# Variants of a minibinder against a Blattabacterium protein

The target is a putative translation initiation inhibitor from Blattabacterium.

Target sequence: MKPKTFSIKKISSFGPYSTCVLIENFLFISGQIAVDPDTGKLVDETIEMETERVMKNLQIILSEIGIDFQHVIKSSLFVRNMEDLSKINYSYSKFFPREYYPARETIQVSGLPKNANIEISLIAYKKN

Starting binder sequence: GVEVRFLFEDNTEGGNMANSYAADVQRAVRRGDPAAIERIKESAMDFFEKMIEQYEGDPETRRQLERARDRIREFVEEVRAAS

Computed backbone of the complex, before any changes:
């Protein structure tokens, strides 16, 4: 069975990768940074605003493929500074149903595209 | 200008939040955006007040959050005075 790739109307791929790949019932969603799809500019005035923009971009992708954050089983957070973690968690947590959170990893990195401060990728699962 | 690497080195939630906001302010300074500095100050005050409210039953954590809130407020004034 071959993986299926999806084009997401509002969230363009800017490189050699698919925004979403489906194989079996698993959905692999490419890492998102806080580029506002309407303006094309990075939202980074505060880390909580930047994180919120990342989550909204993920929300657009999930919505277009017919699922939501309750279908997410793993999130991977790549951050520039661990001192941002409380602000990141604040914005991140608002997108999940109360007391439901996927498996998660958080890793500090030396750099991200467009000099972003956070990037998030997801794995989701959708039962037939 | 004022250049501060860390406002706190105590590895507390409040200290880390203050350091994070200080970095936001310094980015706005490097961009030459004084209106953003004011918006960042307002966001920081709002966020700290929410966190302080959540720790009502933990006086030591609440006190550290209050100290961190006050220090970032002071830092913003130091940045403005150095312009």
């Amino acid at each position: 069975m071959k993986p299926k790739t999806f084009s997401i109307k509002k969230i363009s791929s800017f490189g050699p990768y698919s925004t979403c790949v489906l194989i079996e019932n698993f959905l692999f969603i490419s890492g998102q940074i806080a580029v506002d799809p309407d303006t094309g500019k990075l939202v980074d005035e505060t880390i909580e605003m930047e994180t919120e923009r990342v989550m909204k971009n993920l929300q657009i992708i999930l919505s277009e493929i017919g699922i939501d954050f309750q279908h997410v089983i793993k999130s991977s957070l790549f951050v520039r500074n661990m001192e941002d973690l409380s602000k990141i968690n604040y914005s991140y947590s608002k997108f999940f149903p109360r007391e439901y959170y996927p498996a998660r990893e958080t890793i500090q990195v030396s750099g991200l595209p467009k000099n972003a401060n956070i990037e998030i990728s997801l794995i989701a699962y959708k039962k037939n | 200008g004022v250049e501060v690497r860390f406002l706190f080195e105590d590895n507390t939630e409040g200290g880390n939040m203050a350091n994070s906001y200080a970095a936001d302010v310094q980015r706005a300074v490097r961009r030459g955006d004084p209106a953003a500095i004011e918006r960042i100050k307002e966001s920081a005050m709002d966020f700290f007040e929410k966190m302080i409210e959540q720790y009502e039953g933990d006086p030591e954590t609440r006190r550290q959050l209050e100290r961190a809130r006050d220090r970032i407020r002071e830092f913003v004034e130091e940045v403005r005075a150095a312009s």

Nothing here has been measured: all structures and effects on binding are computed predictions.

## 1. F6->K

If F6->K is made, the binder is predicted to bind the target far better. In the starting design, the first template, this loop phenylalanine rests against target E83. Lysine forms a salt bridge with the same glutamate, and a positive charge is probably a better partner for a carboxylate than a nonpolar ring. Elsewhere, binder A36 comes against target E45, and binder E13 loses its packing against target S86. This variant becomes the template.

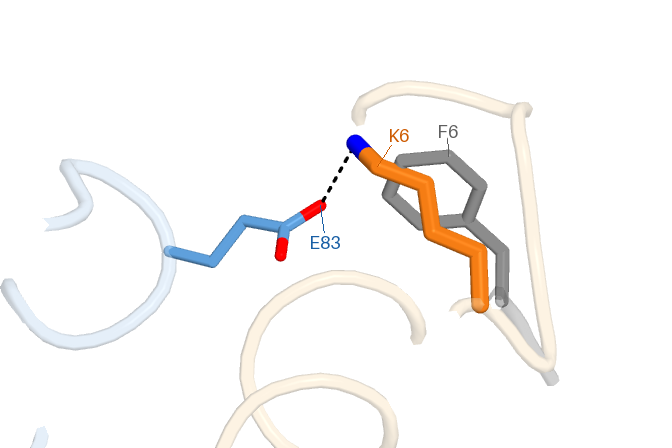
F6->K beside target E83, with the old side chain in gray, the new one in orange and the target residue in blue. Here and below, any dashes link polar atoms that lie close in one sampled model; some don't hold up in repeat predictions, and the text doesn't count them.

## 2. N16->W

The predicted outcome of N16->W is a greatly destabilized complex. The asparagine, in the binder's first helix, lies against target E83, while tryptophan touches both E83 and target M82. The bulky indole may be hard to accommodate, but the contacts alone do not explain the loss. The template keeps N16.

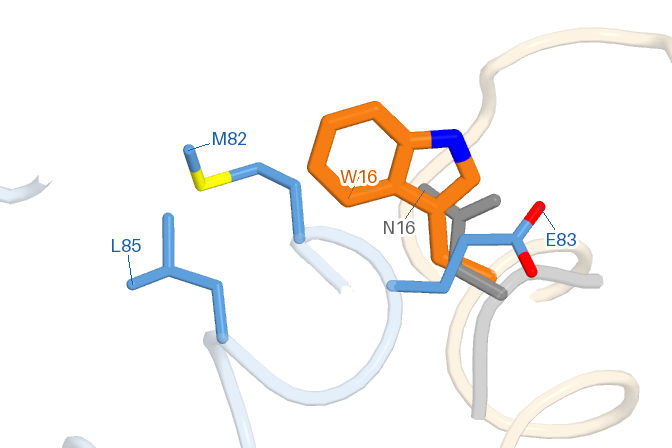
N16->W with target M82, E83 and L85.

## 3. S20->D

Should S20->D be made, recognition of the target is expected to deteriorate sharply. This first-helix serine hydrogen-bonds to target D84 and K87 and fits closely against D84. With aspartate, the binder cannot be placed reliably on the target, so its contacts are unknown. A larger, negative side chain would plausibly crowd and repel D84. Serine stays.

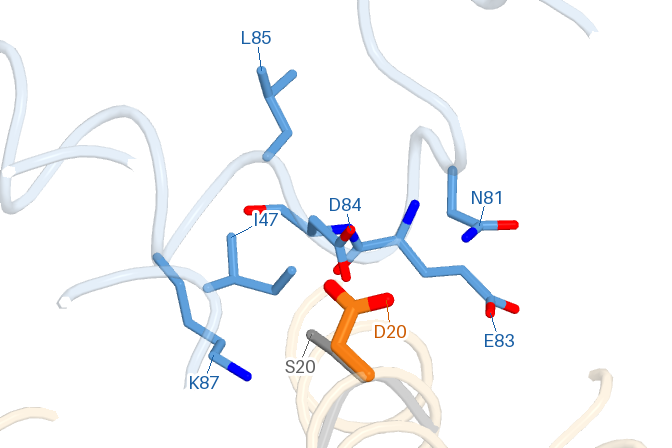
S20->D, with the variant laid onto the earlier design's pose, among target I47, N81, E83, D84, L85 and K87.

## 4. I40->V

For I40->V, the modelled consequence is that binding improves. Isoleucine in the binder's second helix presses on target E45, whereas valine, one carbon smaller, only grazes target E45 and T46. Binder A36 also loses its contact with E45. Reduced contact is no obvious source of a gain, though a smaller side chain may let the helix settle more easily beside this target loop. V40 joins K6 in the template.

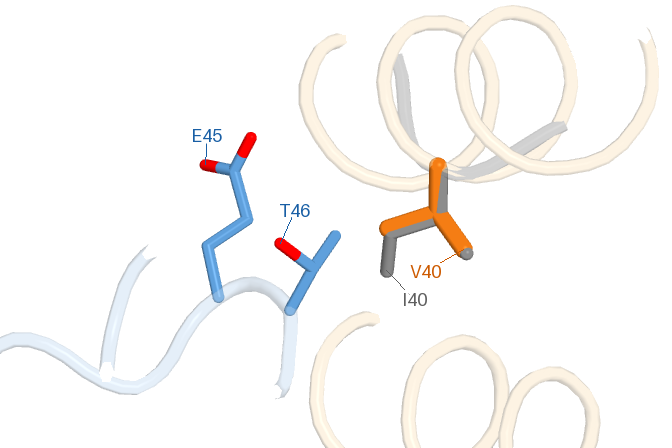
I40->V beside target E45 and T46.

## 5. S20->D with V40 present

If S20->D is made on the new template, the binder is predicted to bind far worse. Serine's hydrogen bonds to target D84 and K87 again give way to a complex of uncertain arrangement. Valine at binder position 40 evidently does not make aspartate acceptable here, and the change is dropped.

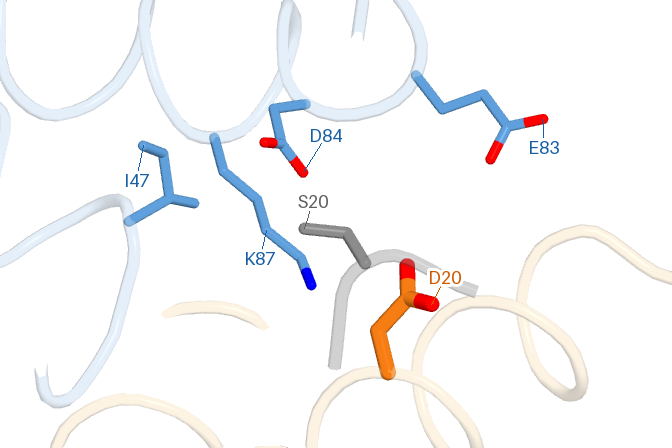
S20->D with target I47, E83, D84 and K87.

## 6. N19->H

The computed outcome of N19->H is a less stable complex. Like the asparagine it replaces in the first helix, histidine lies against target E83 and hydrogen-bonds to it. The difference appears nearby, where binder K6 loses its salt bridge to E83 and binder R5 takes it over. The larger side chain may disturb a favorable arrangement around the glutamate. N19 is retained.

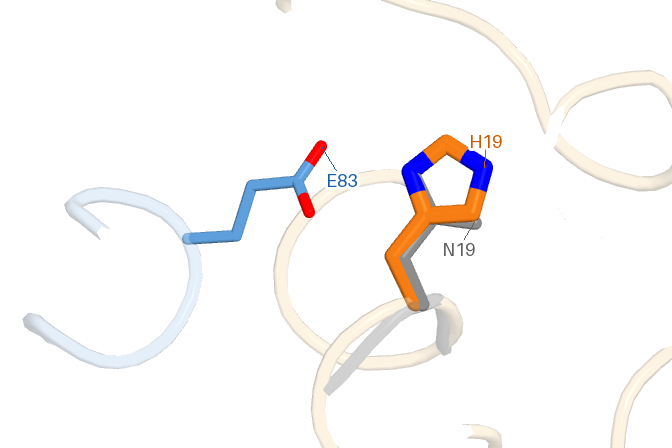
N19->H beside target E83.

## 7. R27->K

Should R27->K be made, recognition is predicted to deteriorate. In the template, this first-helix arginine forms a salt bridge with target D44 and a hydrogen bond to its backbone. Lysine keeps only the backbone bond. Arginine's longer reach and broad guanidinium group probably let it engage both parts of the residue at once, which an equal charge does not guarantee. R27 stays.

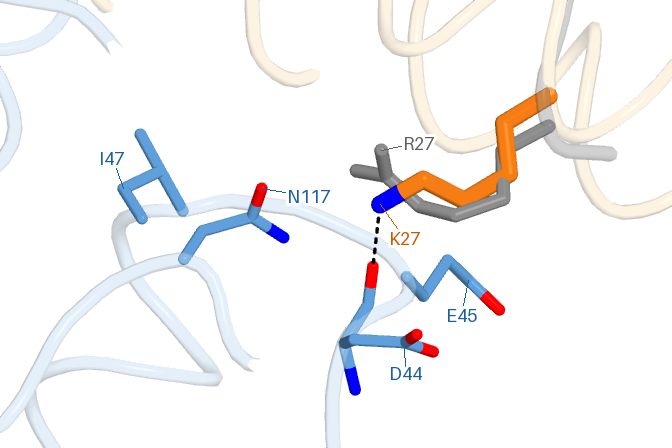
R27->K with target D44, E45, I47 and N117.

## 8. N16->Y

With N16->Y, the prediction is that binding holds at about the same level. Tyrosine rests against target E83, as asparagine does. An aromatic ring is therefore tolerated at this position, which suggests that tryptophan's difficulty lies in its greater width or its approach to target M82. The template is unchanged.

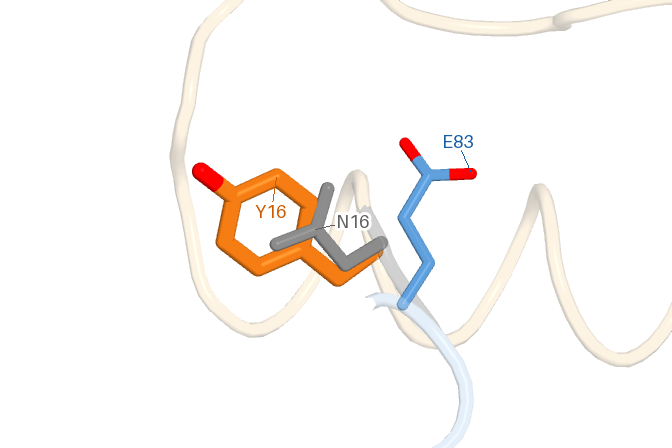
N16->Y beside target E83.

## 9. S43->R

If S43->R is made, the binder is expected to bind worse. The serine, in the second helix, only brushes target T46 and E48. Arginine forms a salt bridge with E48 and lies against target M49, and binder E13 regains its packing against target S86. These gains do not explain the result, although the cost of fitting and immobilizing a long side chain may outweigh them. S43 is kept.

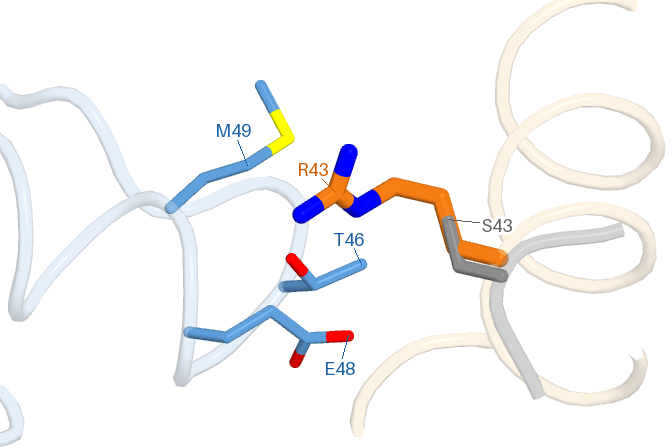
S43->R with target T46, E48 and M49.

## 10. Y21->Q

The modelled outcome of Y21->Q is a strongly destabilized complex. This first-helix tyrosine hydrogen-bonds to target E48 and lies against both E48 and target K87. Glutamine retains only the contact with K87. The rigid ring seems to span the two residues while holding its hydroxyl at the carboxylate, a task for which the shorter, flexible amide is poorly suited. Y21 remains.

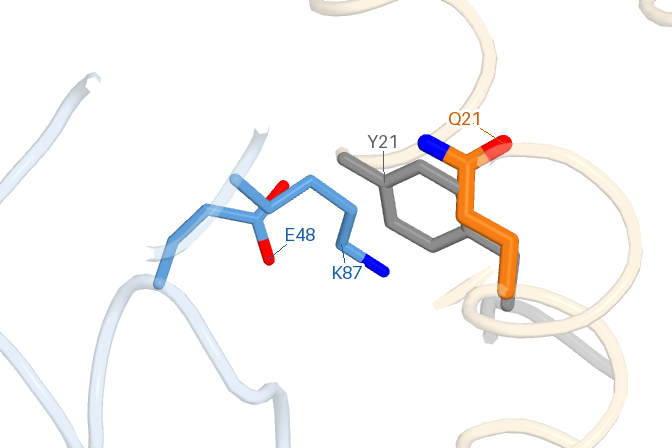
Y21->Q with target E48 and K87.

## 11. A23->R

Should A23->R be made, recognition is predicted to improve. Alanine at this first-helix position makes no lasting contact with the target. Arginine reaches target N81, lying against it and hydrogen-bonding to it, and forms salt bridges with target E83 and D84. The gain probably comes from bringing a positive charge to this acidic patch without giving up an existing contact. R23 enters the template alongside K6 and V40.

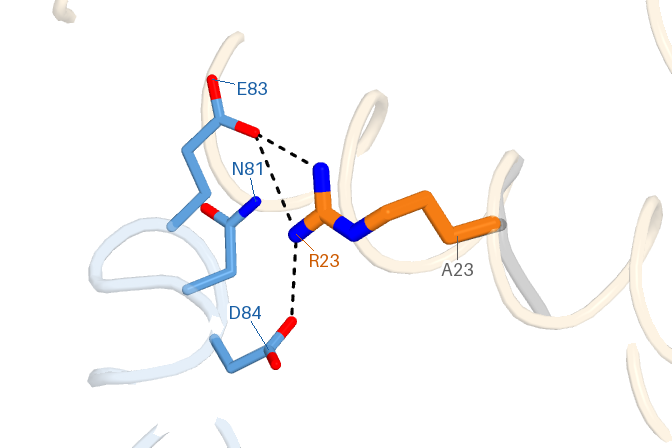
A23->R with target N81, E83 and D84.

## 12. S20->N

For S20->N, the computed consequence is that binding worsens greatly. In place of serine's defined hydrogen bonds to target D84 and K87, there is no trustworthy model of the complex. Asparagine is neutral, so charge repulsion cannot account for all the losses at this position. Size is the likelier common cause, since asparagine and aspartate are both larger than serine. The template keeps S20.

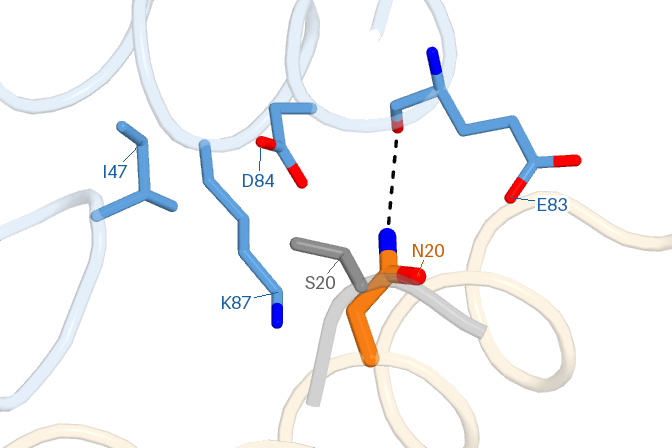
S20->N with target I47, E83, D84 and K87.

## 13. N19->Y

If N19->Y is made, the binder is predicted to bind less well. Tyrosine still touches target E83 but lacks asparagine's hydrogen bond to it, while binder K50 gains a hydrogen bond to target Y90. As with histidine, the salt bridge to E83 passes from binder K6 to R5. Because histidine keeps the hydrogen bond and also fares worse, the shared cause may be the rearrangement that accompanies a ring here. N19 stays.

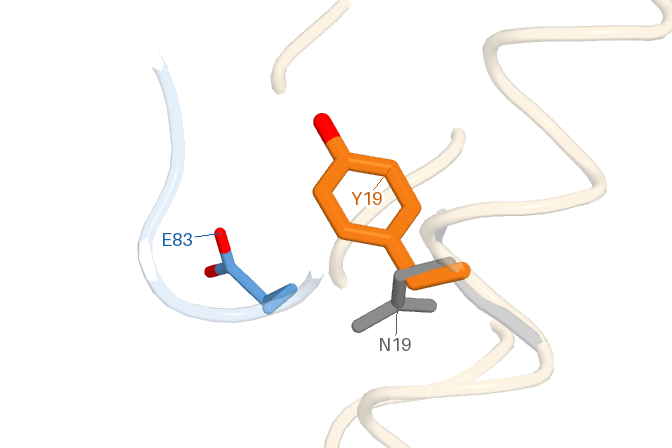
N19->Y beside target E83.

## 14. K6->R

The predicted outcome of K6->R is a complex of about the same stability. Either side chain forms a salt bridge from the binder's loop to target E83. In contrast to binder position 27, this site appears to need a positive charge without much regard to its shape. K6 is retained.

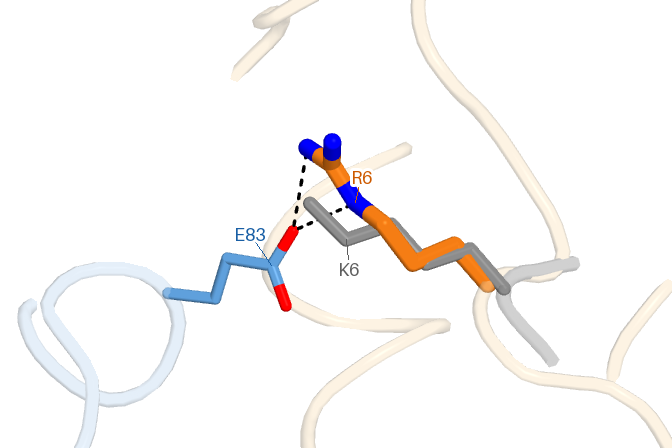
K6->R beside target E83.

## 15. I72->L

Should I72->L be made, recognition is expected to continue essentially unaltered. The position is in the binder's third helix, and neither isomer makes steady contact with the target. Binder M17 loses its contact with target S86, apparently at little cost. The change is not carried forward.

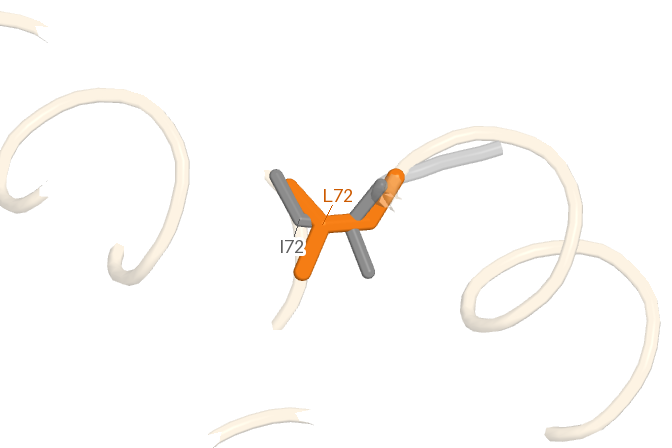
I72->L, with no target residue close enough to be drawn.

## 16. V40->Y

With V40->Y, the prediction is that binding worsens greatly. In the current template, valine rests against target E45. Tyrosine hydrogen-bonds to E45 and lies against target T46, and binder R31 gains a salt bridge to E45. Along the first helix, however, binder S20, Y21 and D24 lose their packing against target D84, E48 and T46, respectively. The large ring may lever that helix out of position, consistent with the preference for valine over isoleucine. V40 stays.

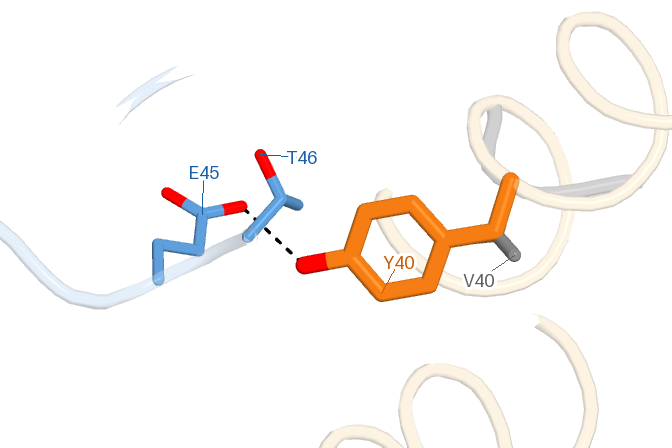
V40->Y, with the old binder laid onto the new pose, beside target E45 and T46.

## The final design and what the target favors

The best design is variant 11, which carries F6->K/A23->R/I40->V. It is predicted to bind far better than the starting design, and its interface is modelled with confidence.

Final binder sequence: GVEVRKLFEDNTEGGNMANSYARDVQRAVRRGDPAAIERVKESAMDFFEKMIEQYEGDPETRRQLERARDRIREFVEEVRAAS

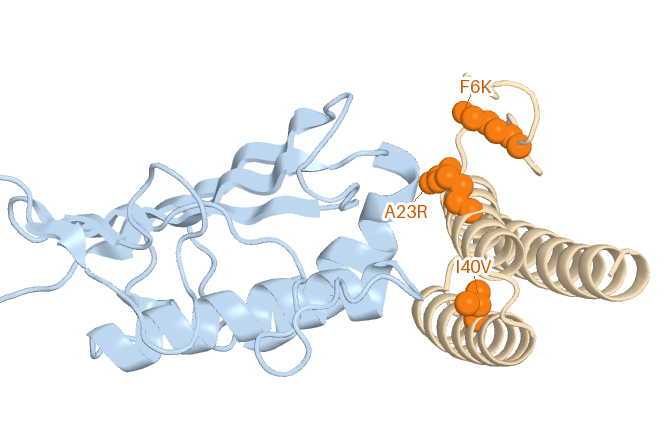
The whole final complex, with the target in pale blue, the binder in pale orange and the side chains of F6->K/A23->R/I40->V as orange spheres.

The predictions favor a binder that brings positive side chains to the target's acidic patches. Target E83 is served about equally by lysine or arginine at binder position 6, and arginine at 23 reaches target N81, E83 and D84. At the other patch, target D44 prefers arginine to lysine at binder position 27. Binder R31 and R39 also form salt bridges there, and binder F47 lies against target K87 and Y90, but no variant tests these positions.

The binder's first helix carries most of the interface. There the predictions favor a small hydrogen-bonding serine at 20, a tyrosine at 21 spanning target E48 and K87, and asparagine at 19 beside target E83. In the second helix, they favor compact side chains, with valine at 40 and serine at 43.

The largest predicted losses come from enlarging binder S20, replacing Y21 with glutamine, or placing tryptophan at 16 or tyrosine at 40. Rings at 19 and arginine at 43 are also disfavored. An added hydrogen bond or salt bridge does not by itself improve predicted binding, and seems to help only where the new side chain has room to fit.